User: The target is a bacterial DUF2203 family protein: MPRDALRWTIETAHAMLPEIRTRTAAAVSAAVRTLSERAGAEDSEHAAIDARLRAEIGRWTREMEALGVEVKGLWLVDFDNGSGYFCWKWPEEHLGWYHGYEDGFSGRVPIQ
The starting antibody Fv is: VH: EVQLVESGGGLVQPKGSLKLSCAASGFTFSDDTMNWVRQAPGKGLEWVARILSKKDNYVTYYADSVKDRFTISRDDSQSMLYLQMNNLKTEDTAMYYCVRDTDGYWGQGTSVTVSS VL: DIQMTQSPASLSASVGETVTITCRASGNLHLELAWFQQKQGKSPQLLVYNVVLLADGVPSRFSGSGSGTQYSLKINSLQPEDFGSYYCQHYAEDSRTFGGGTKLEIK

Predicted structure:
Amino acid sequence: MPRDALRWTIETAHAMLPEIRTRTAAAVSAAVRTLSERAGAEDSEHAAIDARLRAEIGRWTREMEALGVEVKGLWLVDFDNGSGYFCWKWPEEHLGWYHGYEDGFSGRVPIQ
Amino acid sequence: EVQLVESGGGLVQPKGSLKLSCAASGFTFSDDTMNWVRQAPGKGLEWVARILSKKDNYVTYYADSVKDRFTISRDDSQSMLYLQMNNLKTEDTAMYYCVRDTDGYWGQGTSVTVSS
Amino acid sequence: DIQMTQSPASLSASVGETVTITCRASGNLHLELAWFQQKQGKSPQLLVYNVVLLADGVPSRFSGSGSGTQYSLKINSLQPEDFGSYYCQHYAEDSRTFGGGTKLEIK
């Protein structure tokens, strides 16, 4: 990895958000389907289904990291802009939140 | 093998102070988010405080019941987690557990009794 | 913060029975829910994370389910070692809030 992390501007983060939303929506849908299948499955099938869920979450995490955003929790990503983070969590439609490096998710404020 | 060992508990008077420690071993401590969780005698579990890892700038979070009285901190060079408890109240009496966030691994706890 | 309401507060059951414990969250957890078991005199242990995923070494008679704001832990064919207290916990926000707990006692 480069020594410096990718730095996002509000413009580049807005441009990337549709890709992040599309991939996250797909991952959420896959996870929901996997949970639904599990609810109807026999106990002997649970281990295989659970391995699939684990893999689906892992794939999403790697895809987000490959796009240059930081995964801060399930369905939660931060765009590092050099002084803090633009913050997005599924199912938010827009990139509407910001927080400083020391504030975290609950301390985020609206962008504009 | 992962170990979390809490210490520093004891008997303390109301409005007193106490500092708890948690010695971590068997993993790369600086990579993990750490928590304190407490359990009053005969009661349920109550999350107390959380401190994020180095990559997340050691951001801290507190339960409302302890905010402004307790301070969570860590020393990654010594693999230590701390909880500074000030202005203690009788309702702070509990077993205090050090907990690793990633997989929910718990230490054995250290007992704090706040009594006059 | 998201509040967790766990029920029942206590439950009596016989070995071999199946029991279900529930948690309701005041907001959508989006799969960020865990279950912990605490046996008498011991530290809690992780049982289930991400709603359904069993922690290492946890028997398959434990099964989590749910989504959104409603979640359950089912224990099939109770064994003597299953008696104790159970707690749900969310990690959907910066806090790590626990449910009030369920004490599972032998009938």
């Amino acid at each position: 990895m480069p020594r410096d992390a990718l730095r996002w501007t509000i413009e580049t983060a807005h441009a990337m958000l549709p890709e992040i939303r599309t991939r996250t929506a797909a991952a959420v849908s896959a996870a929901v389907r996997t949970l639904s299948e599990r609810a109807g499955a026999e106990d002997s099938e649970h281990a295989a289904i659970d391995a699939r869920l684990r893999a689906e979450i892992g794939r999403w995490t790697r895809e987000m990291e490959a796009l240059g955003v930081e995964v801060k929790g399930l369905w939660l990503v931060d765009f590092d802009n050099g002084s803090g983070y633009f913050c997005w969590k599924w199912p938010e439609e827009h990139l509407g939140w910001y927080h400083g490096y020391e504030d975290g998710f609950s301390g985020r404020v609206p962008i504009q | 093998e992962v170990q979390l060992v809490e210490s520093g508990g004891g008997l303390v008077q109301p409005k007193g102070s106490l500092k708890l420690s948690c010695a971590a071993s068997g993993f790369t401590f600086s990579d993990d988010t750490m928590n304190w969780v407490r359990q009053a005698p005969g009661k349920g579990l109550e999350w107390v405080a959380r401190i994020l890892s180095k990559k997340d700038n050691y951001v801290t979070y507190y339960a409302d019941s302890v905010k402004d009285r307790f301070t969570i901190s860590r020393d990654d060079s010594q693999s230590m987690l701390y909880l500074q408890m000030n202005n203690l109240k009788t309702e702070d009496t509990a077993m205090y557990y050090c907990v690793r966030d990633t997989d929910g691994y718990w230490g054995q706890g250290t007992s704090v009794t706040v009594s006059s | 913060d998201i509040q967790m309401t766990q029920s029942p507060a206590s439950l009596s059951a016989s070995v071999g029975e199946t029991v279900t414990i529930t948690c309701r969250a005041s907001g959508n957890l989006h799969l960020e829910l865990a279950w912990f078991q605490q046996k008498q005199g011991k530290s809690p242990q992780l049982l289930v994370y991400n709603v359904v995923l069993l922690a290492d070494g946890v028997p398959s008679r434990f099964s989590g389910s749910g989504s959104g704001t409603q979640y359950s832990l089912k224990i099939n064919s109770l064994q003597p070692e299953d008696f104790g207290s159970y707690y749900c916990q969310h990690y959907a926000e910066d806090s790590r809030t626990f449910g009030g707990g369920t004490k599972l006692e032998i009938k």

Model: All structures and binding outcomes here are predictions, with no experimental measurements behind them.

User: Numbering each chain sequentially, take LC V52→L in CDR-L2. The starting design, our first parent, has no reliable docking position, so the valine has no assignable contacts. Will the target be bound less tightly?

Model: Yes, less tightly, by prediction. The longer leucine leaves the docking unresolved, so contacts cannot explain the decline.

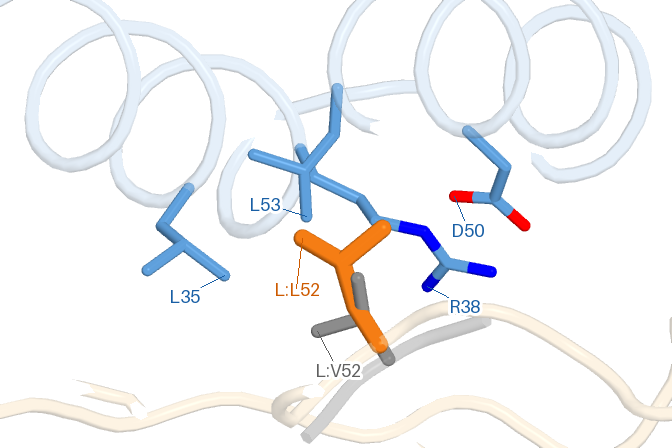
LC V52→L is shown with target L35, R38, D50 and L53, with the old side chain gray, the new one orange and target residues blue. Throughout, dashed lines are the polar contacts of just the one model drawn; the discussion ignores those that don't recur across predictions.

User: My colleague thinks LC L31→F, at a CDR-L1 leucine whose partners are also unknown, binds more poorly than the parent. Is that true?

Model: The prediction agrees with your colleague. The aromatic variant has no dependable placement either, and the parent stays.

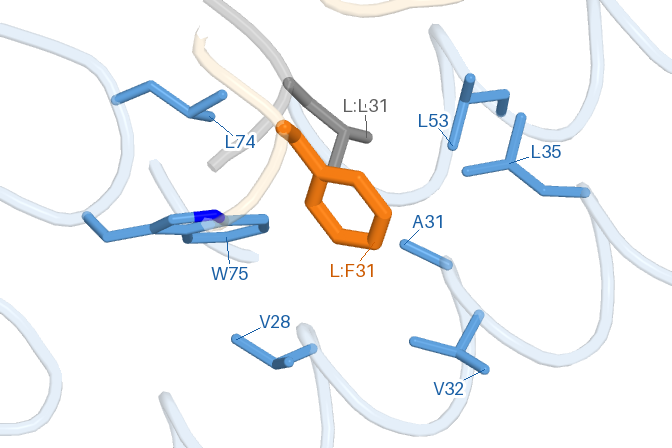
LC L31→F is shown with target residues including A31, L35 and W75.

User: LC E32→K reverses a charge in CDR-L1, again with no established contacts. Is binding lost?

Model: Yes, predicted binding declines. The complex remains too uncertain to blame any particular charge pairing.

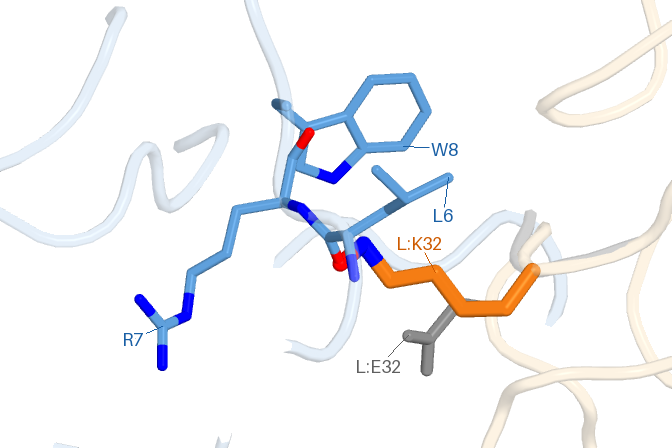
LC E32→K is shown with target L6, R7 and W8, with the old binder overlaid on the new pose.

User: Will the target be held less tightly after LC L31→W, which enlarges that unplaced leucine further?

Model: Yes, the modelled hold is weaker, and docking is still unsettled. Both aromatics fare worse than leucine, hinting at a size limit.

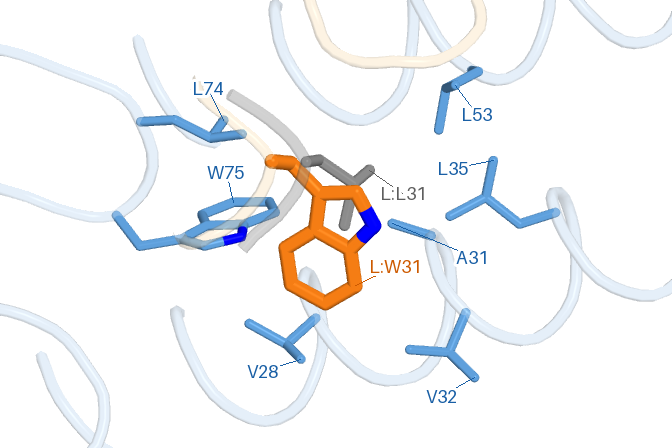
LC L31→W is shown with target residues including A31, L35 and W75.

User: LC H30, also in CDR-L1, has no known partners. Is my colleague right to expect poorer binding from H30→I?

Model: No, it is predicted to bind more strongly and becomes the parent. A credible complex now emerges, with LC I30 against target V28 and W75 and its backbone hydrogen-bonded to W75. This greasy patch probably suits isoleucine better than polar histidine.

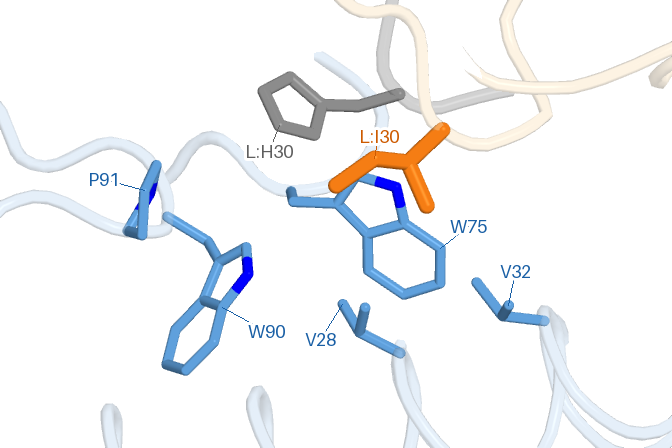
LC H30→I is shown with target residues including V28, W75 and W90.

User: In CDR-L3, the backbone of LC A92 hydrogen-bonds to target K89. Is binding lost with A92→D?

Model: No, there is a large predicted gain, and this is the new parent. The aspartate itself makes no persistent target contact. Elsewhere, HC V59 replaces HC Y61 against target G104, HC Y61 hydrogen-bonds to the backbone of target F105, and LC L31 reaches target I57. LC I30 loses its hydrogen bond, and LC E32 leaves target L74. The benefit may come from reseating the Fv, though the contacts do not show how.

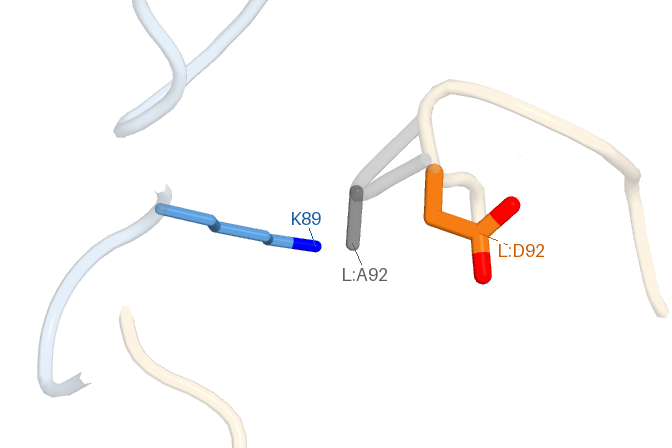
LC A92→D is shown with target K89.

User: Consider LC I30→W, L31→S, N50→I and V52→R together. LC I30 touches target V28 and W75, while LC L31 sits among target L35, L53, I57 and W75. LC N50 grazes target L53 and I57, and LC V52 meets target L35 and R38, with a backbone hydrogen bond to R38. Will binding be less tight?

Model: Yes, far less tight in the prediction, with no reliable docking left. Shrinking a central leucine, crowding its neighbor or putting arginine beside target R38 could each hurt, but their effects cannot be separated.

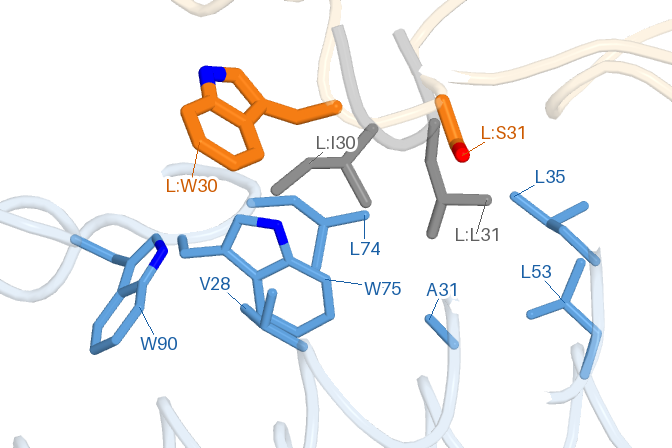
LC I30→W and L31→S are shown with target residues including V28, L35 and W75, with the variant overlaid on the earlier pose.

User: LC D94 in CDR-L3 only brushes target F105 and S106. Does D94→T bind more poorly, as my colleague suspects?

Model: No, computed binding is stronger, so the mutation is kept. Threonine rests against target F105, and HC D56 gains contact with target K72. A neutral side chain with a methyl group is likely a better neighbor for the ring than a carboxylate.

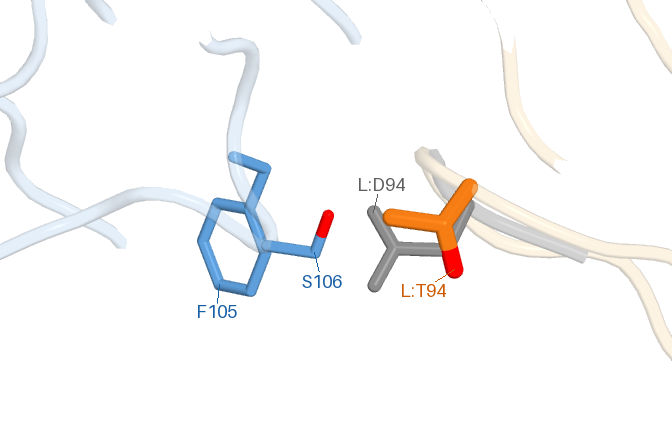
LC D94→T is shown with target F105 and S106.

User: LC I30 now makes only light contact with target V28, V32, L35, W75 and W90. Is binding lost on reverting it with I30→H?

Model: Yes, predicted binding falls sharply. Histidine just skims target L74 and W75. LC E32 gains target L74 and LC V52 gains target D50, but LC L31 loses target I57 and W75, and HC D56 loses target K72. Despite its light touch, isoleucine seems to help seat the neighboring leucine, and it stays.

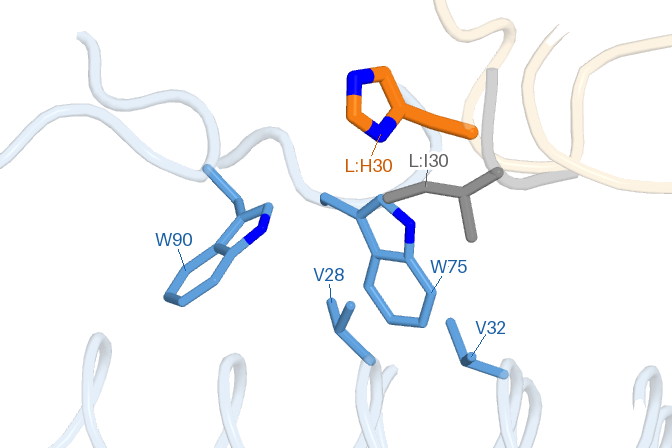
LC I30→H is shown with target V28, V32, W75 and W90.

User: Now combine HC F29→L and N57→S with LC Y49→V and V52→L. HC F29 in CDR-H1 has no lasting target contact, and HC N57 in CDR-H2 lies against target Y101, hydrogen-bonding to its backbone. Framework LC Y49 grazes target R54, and LC V52 touches target L35 and R38. Will the target be bound less tightly?

Model: No, more tightly according to the prediction, and all four enter the parent. HC S57 lacks the hydrogen bond but touches target Y101 and E102, while LC L52 adds target L53. HC L29 and LC V49 make no stable target contact. LC L31, N50 and S67 gain target A31, I57 and L35, respectively.

Fuller packing on the helices may help, but no single mutation can take the credit. LC V52→L alone was unfavorable in the starting design, so it either depends on context or is carried by the others.

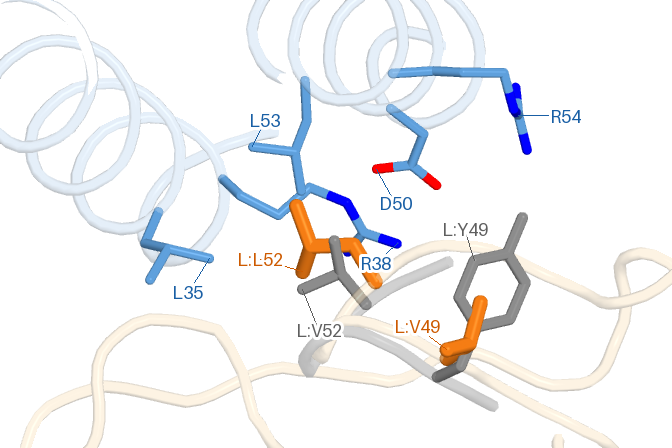
LC V52→L and Y49→V are shown with target L35, R38, D50, L53 and R54.

User: LC T94 rests on target F105. My colleague expects T94→I to bind more poorly. Do you agree?

Model: No, predicted binding is comparable, and the parent keeps threonine. Isoleucine holds target F105 and adds S106. Either branched, uncharged side chain apparently suffices.

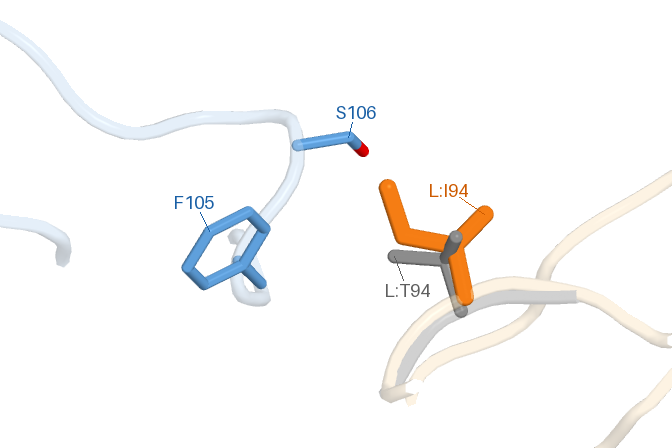
LC T94→I is shown with target F105 and S106.

User: LC L52 lies against target L35, R38 and L53. Is binding lost with L52→F?

Model: Yes, it declines in the prediction. The ring keeps those partners and adds target I49 and D50, but LC L31 loses target L74, LC N50 loses target I57, and HC S57 loses target E102. The extra bulk may nudge the Fv away from its other contacts.

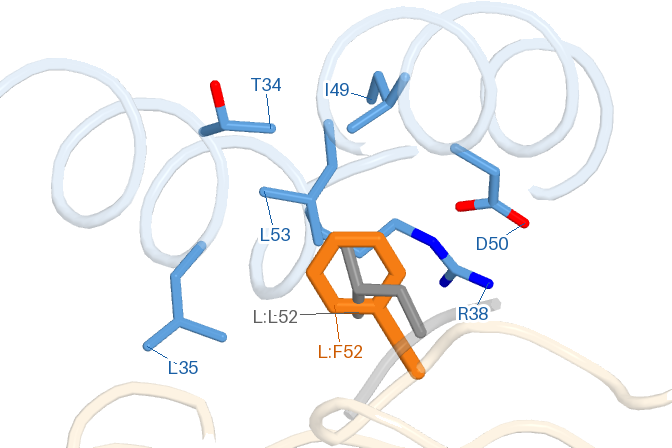
LC L52→F is shown with target residues including L35, R38, I49, D50 and L53.

User: LC L31 is now surrounded by target A31, L35, L53, I57, L74 and W75. Will the target be held less tightly after L31→W in this parent?

Model: Yes, the expected hold is much weaker, and the Fv no longer docks convincingly. Leucine probably fills this hydrophobic pocket already, which fits the earlier declines with phenylalanine and tryptophan.

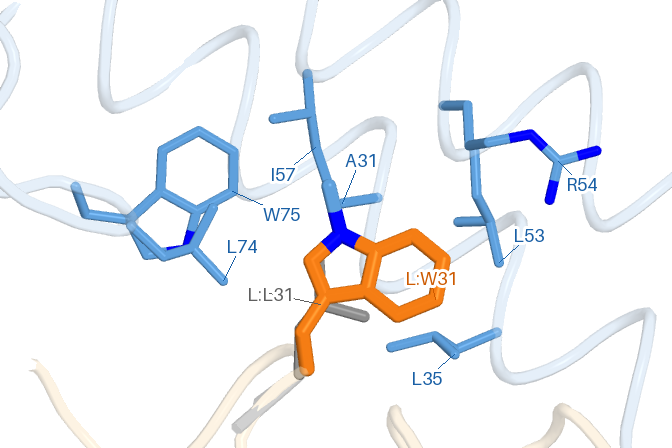
LC L31→W is shown with target residues including L35, L53, I57 and W75.

User: Take HC V59→I with LC L52→I, L53→V and T94→A. HC V59 touches target E102 and G104, and LC L52 touches target L35, R38 and L53. LC L53 covers target D50, L53 and R54, and LC T94 meets target F105. Is my colleague right that this binds more poorly?

Model: Yes, much more poorly, as modelled. HC I59 adds target D103, and LC I52 keeps its partners and adds a backbone hydrogen bond to target R38. However, LC V53 retains only target D50, and LC A94 merely brushes target S106. LC S67 loses target L35, and LC K74 loses its salt bridge to target D43. The two shortened side chains are plausible causes, though neither is tested alone.

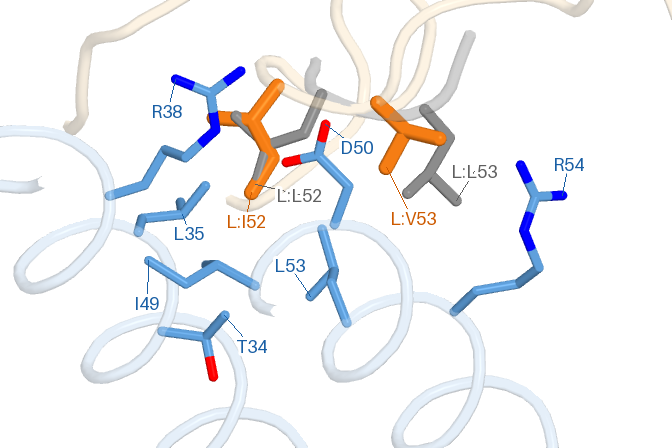
LC L52→I and L53→V are shown with target residues including L35, R38, D50, L53 and R54.

User: Is binding lost with LC L53→R alone, replacing the CDR-L2 leucine that covers target D50, L53 and R54?

Model: Yes, predicted binding drops steeply, and no trustworthy complex remains. Arginine could in principle pair with target D50, but it probably sacrifices nonpolar packing and brings positive charge near target R54.

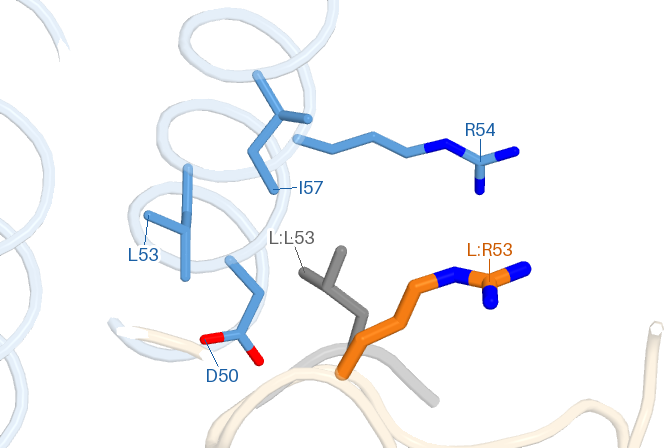
LC L53→R is shown with target D50, L53, R54 and I57.

User: Which design is best overall?

Model: The current parent, carrying HC F29→L and N57→S with LC H30→I, Y49→V, V52→L, A92→D and D94→T. It has a confidently modelled interface and is predicted to bind far better than the start.
Its sequence is: VH: EVQLVESGGGLVQPKGSLKLSCAASGFTLSDDTMNWVRQAPGKGLEWVARILSKKDSYVTYYADSVKDRFTISRDDSQSMLYLQMNNLKTEDTAMYYCVRDTDGYWGQGTSVTVSS VL: DIQMTQSPASLSASVGETVTITCRASGNLILELAWFQQKQGKSPQLLVVNVLLLADGVPSRFSGSGSGTQYSLKINSLQPEDFGSYYCQHYDETSRTFGGGTKLEIK

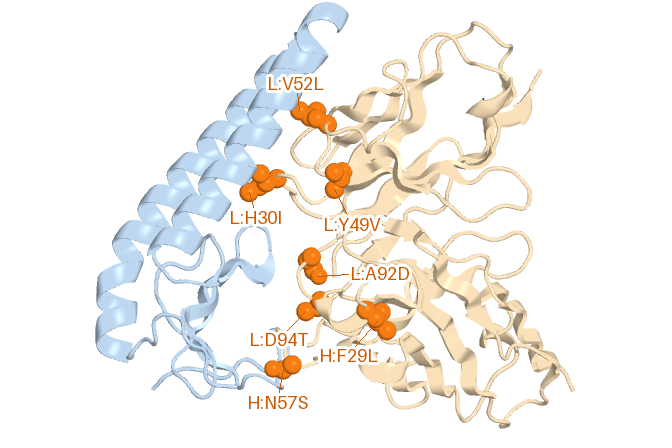
The whole final complex is shown with the target pale blue, the binder pale orange and side chains that differ from the start as orange spheres.

User: What does this target want from a binder?

Model: The predictions favor medium-sized aliphatic side chains against its helices and the loop holding W75. That means isoleucine at LC 30, leucine in the pocket at LC 31, and leucine at LC 53. Leucine at LC 52 fits the improved complex, though its own benefit is unproven.

Around target Y101 to S106, they favor threonine or isoleucine at LC 94, with HC S57, V59 and Y61 supplying further contacts. Aspartate is favored at LC 92, apparently indirectly. Modelled salt bridges join HC D56 to target K72, LC E93 to target K89 and LC K74 to target D43, although none is probed by mutation.

The predictions argue against aromatics at LC 31, phenylalanine at LC 52, histidine at LC 30, arginine at LC 53 and aspartate at LC 94. Extra contacts at one position are a poor guide when they come at the expense of packing elsewhere.